The target is UPF0337 protein YjbJ from Enterobacteriaceae, and the binder is an antibody Fv, each chain numbered sequentially.

Target sequence: MNRDEAGGNWKQFKGKVKEQWGKLTDDDMTVIEGKRDQLVGKIQERYGYEKDQADKEVTDWESRNDYRW

Starting binder: VH: EVQLVESGGALVQPGRSLRLSCAASGFTSSNSESHWVRQAPGKGLEWVSGIYGTGGFTGYADSVKGRFTISRDNAKNSLYLQVNSLRAEDTALYYCVKMEYYYDSDTDSVYRSAYWGQGTLVTVSS VL: DIVMTQFPLSLPVTPGEPASISCRSSQSLGHSNGNALVDWYLQKPGQSPQLLIYLVSNRASGVPDRFSGSGSGTDFTLKISRVEAEDVGVYYCMQANGRLTFGQGTRLEIK

A model of the two together, with the target as the first chain:
């Protein structure tokens, strides 16, 4: 995977992530750095979701926002 | 103006069931978290259950798991708690709690509000 | 579950004096000066709880600036710079990572 493609528009979508998941802290955003698996993991930590549910929440968000990692 | 109104509390015998309701108005976010928190007479606050996310993930305190069921109706902006197999230790004032987050892109900050209803009293006594 | 332990549990205060309430979590809730998911609530006699402080240090709307919050990691503090009669009630810290958990409450009274 090309690194530029994996994180290509994270800066543009970081605000939408904060809007969707308000429990994610600024420190969490730094850890995520546009990596999907890190976002899923932080959602699990802050919201208490199971992995499959957190994954589904992220997938649904991707579809609504036309976001690619 | 945000308002939460709980209902459905009653005096019942052990082993009975009740359905608690919370009607909400004045909210602007569909991504809010909804919770039930109870307070036994003269005691502190105890989280009972929550419902989260767009898919409606639910959580329960160990003391109520398997007996209580949280649900919501987003079209009616209402939260419910089905409380089955009630025990004396479930006696409490049950609060509906809604927590909202909003992101302000101008300040790049997340703001948070929490709203509590007046509570509905459940008394479980022989 | 994350356990929140408050101290003191009872806090008699002379009007006009400062007050400080501590809350300790059973595991770290954050390791920087960033915001952790910790709130402080006041329940005045006969009322529902009301939010005072969210994300460690942010005052909720309408909360006087004599209330302040601080902390990180496992240790969090609510301070009242000058206690007034209207501040009487029970103060709860709460963490909001997944399941909500509350401290035992600190009863603030005027002596």
């Amino acid at each position: 995977m090309n690194r530029d493609e994996a994180g290509g528009n994270w800066k543009q979508f970081k605000g939408k992530v904060k809007e969707q998941w308000g429990k994610l802290t600024d420190d969490d955003m730094t850890v995520i750095e546009g990596k999907r698996d890190q976002l899923v993991g932080k959602i699990q930590e802050r919201y208490g979701y199971e992995k499959d549910q957190a994954d589904k929440e992220v997938t649904d968000w991707e579809s609504r926002n036309d976001y690619r990692w | 103006e945000v308002q939460l109104v709980e209902s459905g509390g009653a005096l019942v015998q052990p082993g009975r069931s009740l359905r608690l309701s919370c009607a909400a108005s004045g909210f602007t976010s569909s991504n809010s978290e909804s919770h039930w928190v109870r307070q036994a007479p003269g005691k502190g606050l105890e989280w009972v259950s929550g419902i989260y996310g767009t898919g409606g993930f639910t959580g329960y305190a160990d003391s109520v798991k398997g007996r209580f069921t949280i649900s919501r109706d987003n079209a009616k902006n209402s939260l419910y708690l089905q409380v089955n197999s009630l025990r004396a230790e479930d006696t409490a004032l049950y609060y509906c709690v809604k927590m909202e987050y909003y992101y302000d892109s101008d300040t790049d900050s997340v703001y948070r509000s929490a709203y509590w209803g007046q509570g509905t009293l459940v008394t479980v006594s022989s | 579950d994350i356990v929140m332990t408050q101290f003191p549990l009872s806090l008699p205060v002379t009007p006009g004096e400062p007050a400080s309430i501590s809350c300790r979590s059973s595991q770290s809730l954050g390791h920087s000066n960033g915001n952790a998911l910790v709130d402080w609530y006041l329940q005045k006699p006969g009322q529902s709880p009301q939010l005072l402080i969210y994300l460690v240090s942010n005052r909720a709307s309408g909360v006087p600036d004599r209330f302040s919050g601080s902390g990180s990691g496992t240790d969090f503090t609510l301070k009242i710079s000058r206690v007034e009669a209207e501040d009487v009630g029970v103060y709860y810290c709460m963490q909001a990572n997944g399941r909500l958990t509350f401290g035992q409450g600190t009863r603030l009274e005027i002596k």

Everything said here about structure and binding is a structure prediction model's reasonable guess, not a laboratory measurement.

## Variant 1: heavy-chain 52, 56 and 103

The starting design is the first incumbent. This variant carries three heavy-chain mutations: tyrosine 52 to phenylalanine, glycine 56 to arginine, and tyrosine 103 to leucine. In the incumbent, Tyr52 packs against target Tyr49, Gly56 has no lasting contact, and Tyr103 lies over target Gly15, Lys18 and Glu19.

Judged against the running best, the triple mutation is predicted to confer greatly diminished binding to the target. The incumbent stays. The model does not place this complex reliably, so the new contacts cannot be read and the loss cannot be assigned to any one mutation.

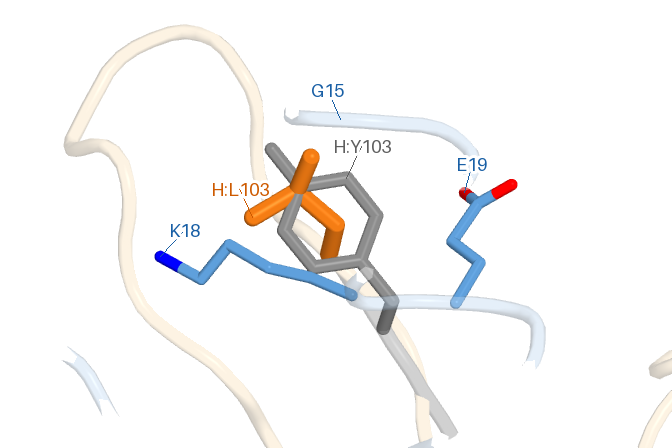
Heavy-chain tyrosine 103 to leucine near target Gly15, Lys18 and Glu19, with the old side chain in gray, the new one in orange and the target's residues in blue. Each close-up shows one of several predicted models, with close polar atoms joined by dashes; the text counts only contacts that most of the models share.

## Variant 2: heavy-chain 103, light-chain 29 and 98

Heavy-chain tyrosine 103 to arginine is joined by light-chain leucine 29 to isoleucine and glycine 98 to leucine. Tyr103 packs on target Gly15, Lys18 and Glu19; light-chain Leu29 only grazes target Arg46, while Gly98 shares a backbone-to-backbone hydrogen bond with it.

What the triple variant does to binding, relative to the running best, is reduce it severely, according to the model. The incumbent is unchanged. Again the predicted placement is too uncertain to yield contacts, and the cause stays open.

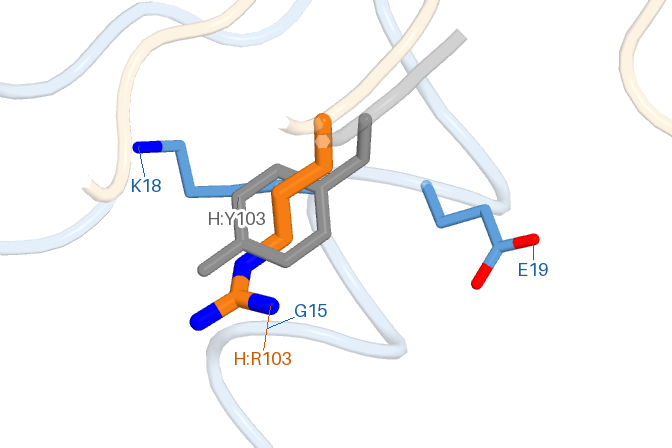
Heavy-chain tyrosine 103 to arginine, shown with target Gly15, Lys18 and Glu19.

## Variant 3: heavy-chain 52, light-chain 96

Here heavy-chain tyrosine 52 to leucine, at a position that packs on target Tyr49, is paired with light-chain alanine 96 to aspartate. Ala96 offers target Lys23 only a backbone hydrogen bond.

For binding to the target, this pair is predicted to be beneficial, and both mutations are carried forward. Leu52 still packs on Tyr49, and Asp96 forms a salt bridge with Lys23. Light-chain Asn97 trades its side-chain hydrogen bond to target Arg46 for a backbone-to-backbone one with target Gly48, and heavy-chain Glu33 no longer packs on Lys23. The new opposite-charge pairing probably helps, though the two mutations are not separated.

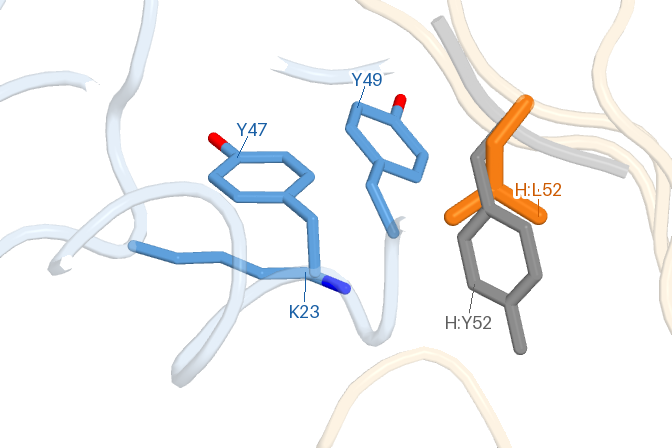
Heavy-chain tyrosine 52 to leucine, shown with target Lys23, Tyr47 and Tyr49.

## Variant 4: heavy-chain 102, light-chain 32

The mutations are heavy-chain tyrosine 102 to threonine and light-chain serine 32 to threonine. Tyr102 has no stable contact with the target, and Ser32 makes only slight contact with target Asp27.

Judged against the running best, the pair is predicted to confer improved binding to the target, and it joins the incumbent. Neither threonine shows a stable contact in this model, so the contacts do not explain the gain.

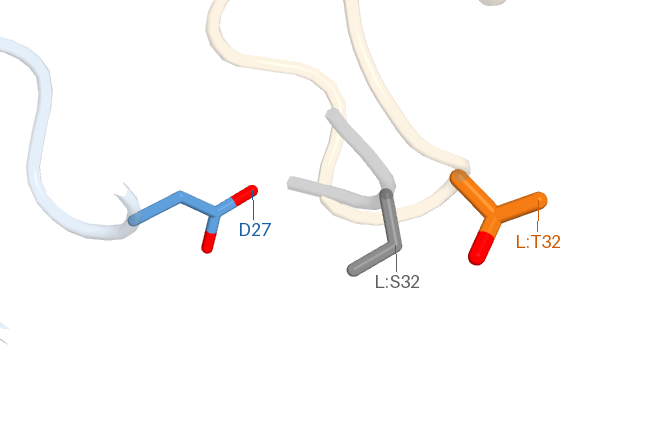
Light-chain serine 32 to threonine, shown with target Asp27.

## Variant 5: heavy-chain 31 and 52, light-chain 33

Three mutations come together: heavy-chain asparagine 31 to glycine, heavy-chain leucine 52 to lysine, and light-chain asparagine 33 to serine. The side chain of Asn31 hydrogen-bonds to the backbone of target Glu19 and Gln20, Leu52 packs on target Tyr49, and light-chain Asn33 both hydrogen-bonds to and packs on target Asp27.

What this variant does to binding, relative to the running best, is reduce it, the model predicts. The incumbent holds. Gly31 has lost the hydrogen bonds. Lys52 keeps its packing on Tyr49 and reaches the backbone of target Tyr47, but sits near target Lys23. Ser33 still packs on Asp27 and now hydrogen-bonds to target Asp28 and Lys42. Repulsion between the two lysines may contribute.

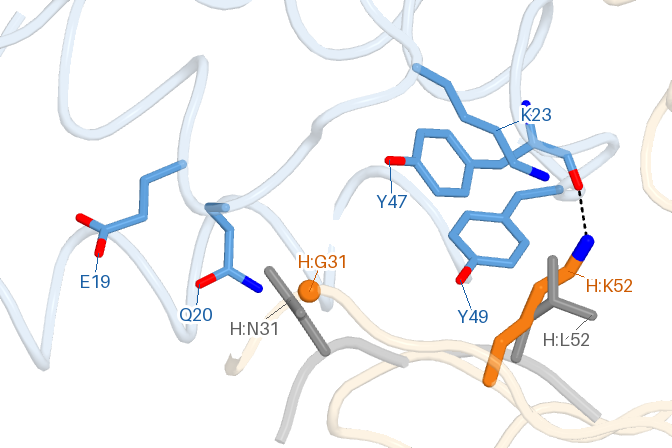
Heavy-chain leucine 52 to lysine and asparagine 31 to glycine, shown with target Glu19, Gln20, Lys23, Tyr47 and Tyr49.

## Variant 6: heavy-chain 103, light-chain 37

Heavy-chain tyrosine 103 to leucine returns, now with light-chain leucine 37 to isoleucine. Tyr103 packs on target Gly15, Lys18 and Glu19; light-chain Leu37 packs on target Lys23 and Arg46.

For binding to the target, the pair is predicted to be strongly detrimental, so neither mutation is kept. This time the contacts are readable: Leu103 still covers Gly15 and Glu19 but loses Lys18, while Ile37 keeps both its partners. The smaller, non-aromatic leucine probably fills this site less well, although the large drop is not isolated to it.

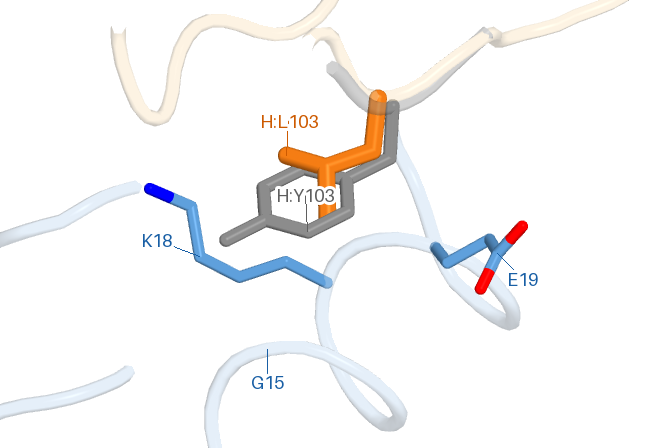
Heavy-chain tyrosine 103 to leucine in this second pairing, shown with target Gly15, Lys18 and Glu19.

## Variant 7: heavy-chain 53 and 108, light-chain 31

The mutations are heavy-chain glycine 53 to lysine, heavy-chain aspartate 108 to tryptophan, and light-chain histidine 31 to threonine. Gly53 gives target Tyr49 a backbone hydrogen bond, Asp108 forms a salt bridge with target Lys18, and light-chain His31 lightly contacts target Asp27.

Judged against the running best, this combination is expected to confer diminished binding to the target, and the incumbent remains. Lys53 has no stable contact. Trp108 packs on target Lys14 and Gly15 and keeps a backbone hydrogen bond to Lys18, but the salt bridge is gone. Light-chain Thr31 gains a hydrogen bond to Asp27, while heavy-chain Thr54 and Gly55 lose theirs to target Glu57. The missing charge pair is one plausible cost among several.

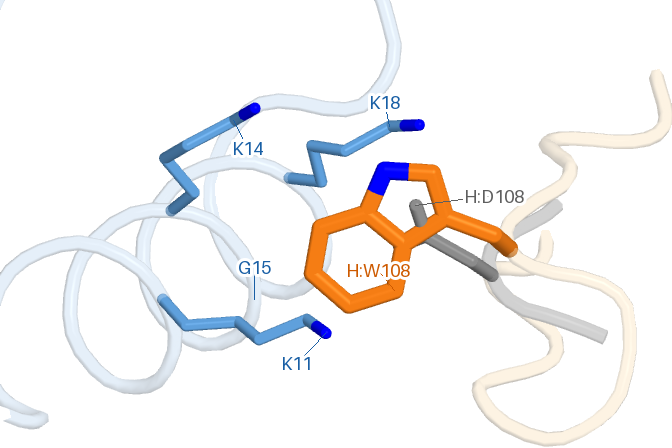
Heavy-chain aspartate 108 to tryptophan, shown with target Lys11, Lys14, Gly15 and Lys18.

## Variant 8: heavy-chain 55, 109 and 112

All three mutations are in the heavy chain: glycine 55 to leucine, serine 109 to threonine, and arginine 112 to lysine. Gly55 makes a backbone hydrogen bond to target Glu57; Ser109 and Arg112 have no stable target contact.

What this variant does to binding, relative to the running best, is improve it, by the model's estimate, and all three mutations are carried forward. Leu55 keeps the backbone hydrogen bond and adds packing on target Lys56, Glu57 and Asp60. Positions 109 and 112 remain without contact. The added side-chain packing likely helps, though the variant does not isolate it.

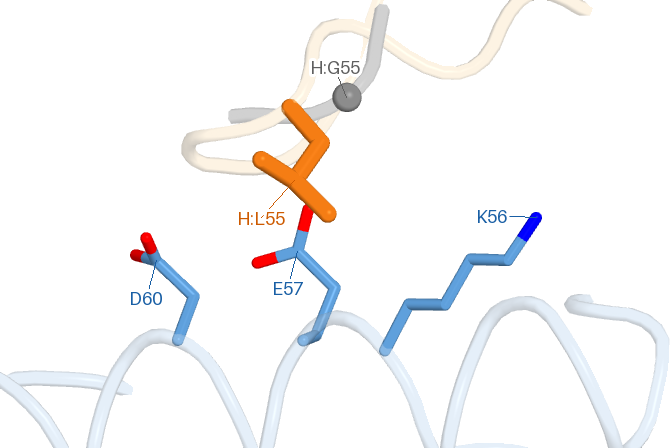
Heavy-chain glycine 55 to leucine, shown with target Lys56, Glu57 and Asp60.

## Variant 9: heavy-chain 101 and 108, light-chain 37

Heavy-chain tyrosine 101 to leucine and aspartate 108 to serine accompany light-chain leucine 37 to isoleucine. Tyr101 packs on target Gly22 and Lys23, Asp108 holds target Lys18 by a salt bridge and a backbone hydrogen bond, and light-chain Leu37 packs on target Lys23 and Arg46.

For binding to the target, this trio is predicted to be detrimental, and the incumbent is retained. Leu101 keeps both its neighbors, Ser108 loses all stable contact, and Ile37 keeps only Lys23. Losing the negative charge opposite Lys18 is a likely contributor.

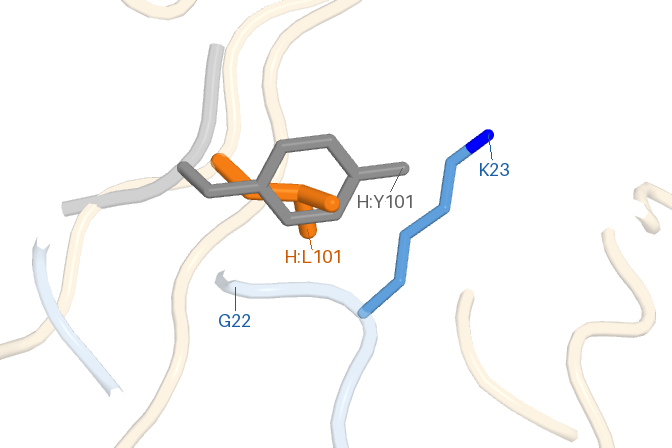
Heavy-chain tyrosine 101 to leucine, shown with target Gly22 and Lys23.

## Variant 10: heavy-chain 101, light-chain 35 and 97

Heavy-chain tyrosine 101 to serine is combined with light-chain asparagine 35 to valine and asparagine 97 to leucine. Tyr101 packs on target Gly22 and Lys23. Light-chain Asn35 packs on and hydrogen-bonds to target Thr25 and Asp27, and Asn97 shares a backbone-to-backbone hydrogen bond with target Gly48.

Judged against the running best, the trio is predicted to confer diminished binding to the target; none of it is kept. Ser101 merely brushes Gly22, Val35 retains only a backbone hydrogen bond, now to target Arg46, and Leu97 has just loose contacts. Valine's nonpolar side chain cannot replace asparagine's hydrogen bonds, which may be part of the loss.

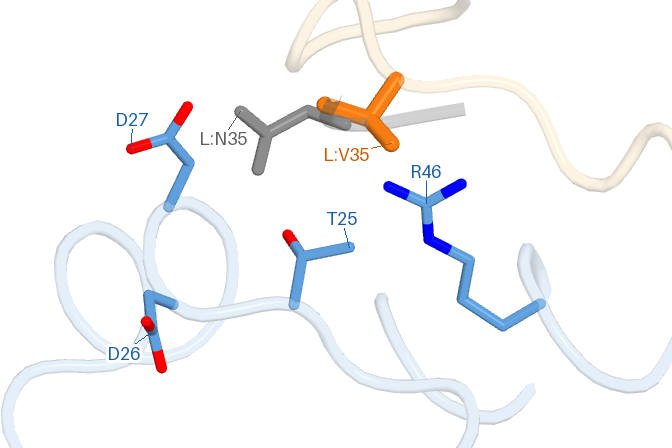
Light-chain asparagine 35 to valine, shown with target Thr25, Asp26, Asp27 and Arg46.

## Variant 11: heavy-chain 55, light-chain 35 and 96

The mutations are heavy-chain leucine 55 to isoleucine, light-chain asparagine 35 to lysine, and light-chain aspartate 96 to methionine. Leu55 packs on target Lys56, Glu57 and Asp60, light-chain Asn35 bonds with target Thr25 and Asp27, and Asp96 has its salt bridge to target Lys23.

What this variant does to binding, relative to the running best, is reduce it sharply, the model predicts. The incumbent survives. Ile55 loses Asp60, Lys35 barely reaches Thr25, and Met96 still packs on Lys23 but without the salt bridge. Lost polar and charged pairings probably matter, in shares that cannot be divided.

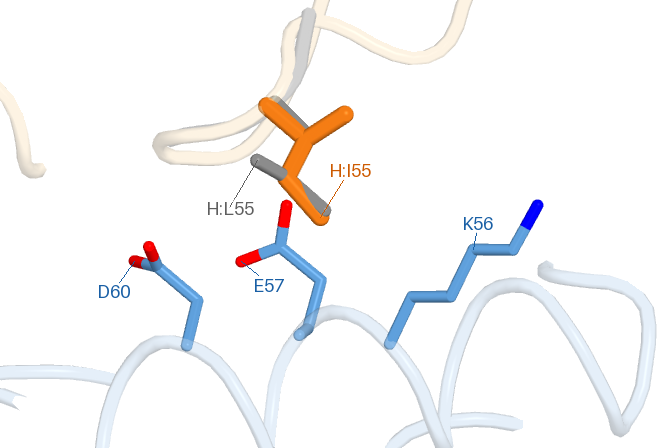
Heavy-chain leucine 55 to isoleucine, shown with target Lys56, Glu57 and Asp60.

## Variant 12: heavy-chain 55, light-chain 37

Heavy-chain leucine 55 to phenylalanine is paired with light-chain leucine 37 to glutamine. Leu55 packs on target Lys56, Glu57 and Asp60; light-chain Leu37 packs on target Lys23 and Arg46.

For binding to the target, the pair is predicted to be neutral, and the incumbent is kept. Phe55 reproduces all of leucine's contacts. Gln37 gives up Arg46 but hydrogen-bonds to the backbone of Lys23. Both hydrophobic side chains seem to suit position 55, though offsetting effects are possible.

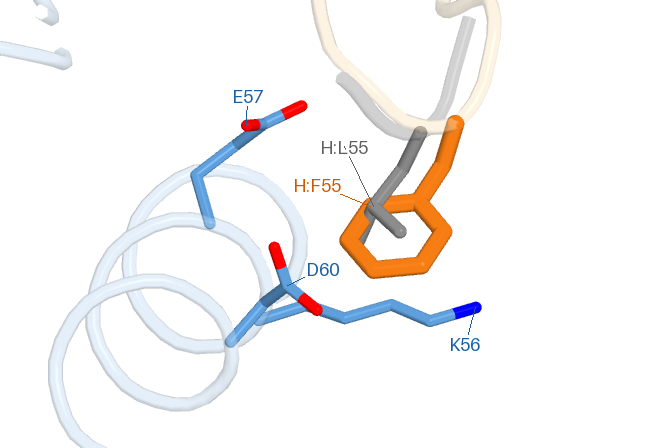
Heavy-chain leucine 55 to phenylalanine, shown with target Lys56, Glu57 and Asp60.

## Variant 13: heavy-chain 52 and 55, light-chain 96

Three positions revert to their starting residues: heavy-chain leucine 52 to tyrosine, heavy-chain leucine 55 to glycine, and light-chain aspartate 96 to alanine. Leu52 packs on target Tyr47 and Tyr49, Leu55 on target Lys56, Glu57 and Asp60, and Asp96 pairs with target Lys23.

Judged against the running best, the triple reversion is predicted to confer much diminished binding to the target, so the incumbent stands. Tyr52 keeps both tyrosine neighbors, Gly55 has no stable contact, and Ala96 offers Lys23 only a backbone hydrogen bond. The lost packing and lost charge pair are the likeliest causes.

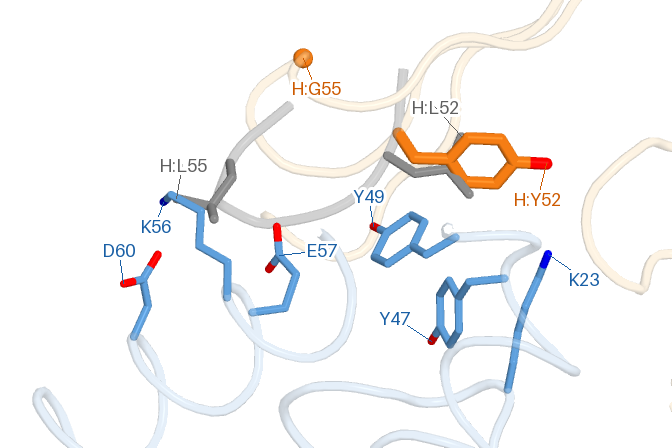
Heavy-chain leucine 52 to tyrosine and leucine 55 to glycine, shown with target Lys23, Tyr47, Tyr49, Lys56, Glu57 and Asp60.

## Variant 14: heavy-chain 52 and 57

Heavy-chain leucine 52 to tyrosine appears again, with heavy-chain phenylalanine 57 to arginine. Leu52 packs on target Tyr47 and Tyr49; Phe57 packs on target Tyr49, Gln53, Lys56 and Glu57.

What the pair does to binding, relative to the running best, is reduce it, by prediction, and the incumbent is unchanged. Tyr52 now meets only Tyr49, and Arg57 only Tyr49 and Gln53. Replacing an aromatic side chain with a charged one probably weakens the packing here.

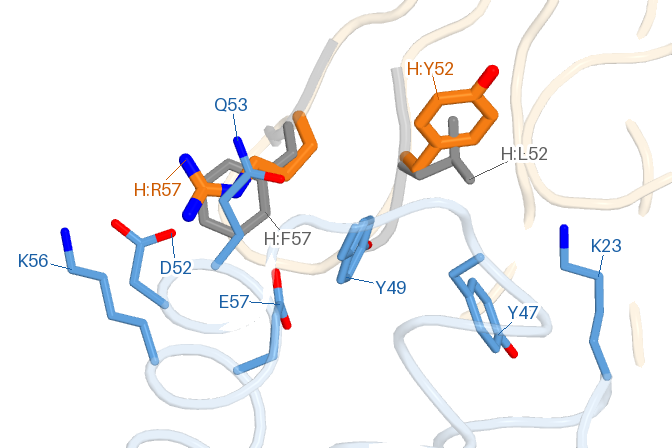
Heavy-chain phenylalanine 57 to arginine and leucine 52 to tyrosine, shown with target Lys23, Tyr47, Tyr49, Asp52, Gln53, Lys56 and Glu57.

## Variant 15: heavy-chain 103, light-chain 29

Heavy-chain tyrosine 103 to arginine returns with light-chain leucine 29 to isoleucine, this time leaving light-chain Gly98 alone. Tyr103 packs on target Gly15, Lys18 and Glu19; light-chain Leu29 barely meets target Arg46.

For binding to the target, the pair is predicted to be severely detrimental, and neither mutation is adopted. Arg103 keeps Lys18, loses Gly15 and Glu19, and hydrogen-bonds to the backbone of target Gly22 and Leu24. Ile29 has no stable contact. Placing a positive charge against Lys18 is a plausible reason.

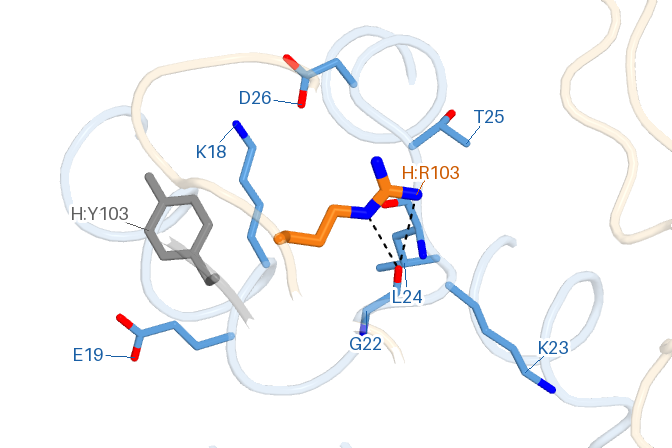
Heavy-chain tyrosine 103 to arginine, shown with target Lys18, Glu19, Gly22, Lys23, Leu24, Thr25 and Asp26.

## The final design

The best design is variant 8, which also carries the mutations kept from variants 3 and 4. It has heavy-chain Leu52, Leu55, Thr102, Thr109 and Lys112, and light-chain Thr32 and Asp96. It is predicted to bind far better than the start, with a confidently modelled interface.

Final binder: VH: EVQLVESGGALVQPGRSLRLSCAASGFTSSNSESHWVRQAPGKGLEWVSGILGTLGFTGYADSVKGRFTISRDNAKNSLYLQVNSLRAEDTALYYCVKMEYTYDSDTDTVYKSAYWGQGTLVTVSS VL: DIVMTQFPLSLPVTPGEPASISCRSSQSLGHTNGNALVDWYLQKPGQSPQLLIYLVSNRASGVPDRFSGSGSGTDFTLKISRVEAEDVGVYYCMQDNGRLTFGQGTRLEIK

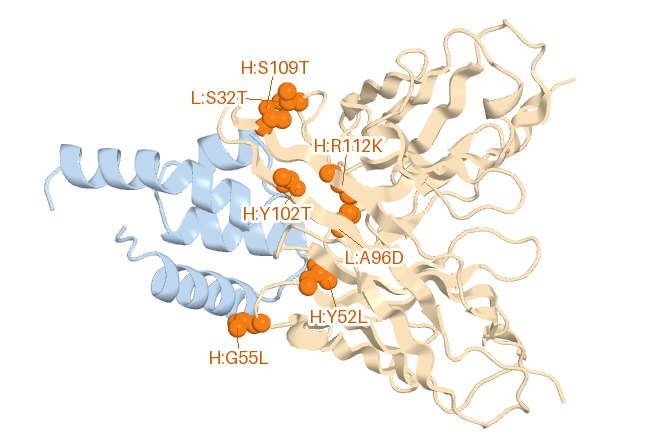
The whole final complex, with the target in pale blue, the binder in pale orange and the side chains that differ from the start as orange spheres.

## What this target wants from a binder

The predictions favor acidic side chains opposite the target's lysines: heavy-chain Asp108 at Lys18, and heavy-chain Glu33 and light-chain Asp96 at Lys23. Every variant that removes Asp108 or Asp96 is predicted to weaken binding, though always alongside other mutations.

They also favor heavy-chain Tyr103 over Gly15, Lys18 and Glu19. Leucine and arginine there each accompany a large predicted loss twice, always in company. Nearby, Tyr101 packs on Gly22 and Lys23, and its replacements come only in weaker combinations.

Around Tyr47, Tyr49 and the helix bearing Lys56, Glu57 and Asp60, hydrophobic side chains look best: leucine at heavy-chain 52, leucine or perhaps phenylalanine at 55, and phenylalanine at 57. Glycine at 55 gives up packing, and isoleucine there appears only in a much weaker combination.

On the light chain, Asn35 suits the polar site at Thr25 and Asp27; valine and lysine both lose its side-chain hydrogen bonds. Leu37 is less clear, since glutamine is tolerated alongside Phe55, while isoleucine appears only in losing combinations.

The main things to avoid are added positive charge near Lys18 or Lys23, and the loss of polar or acidic partners that already have a match. The gains at positions without stable contacts, such as heavy-chain 102, remain unexplained and are weak grounds for a rule.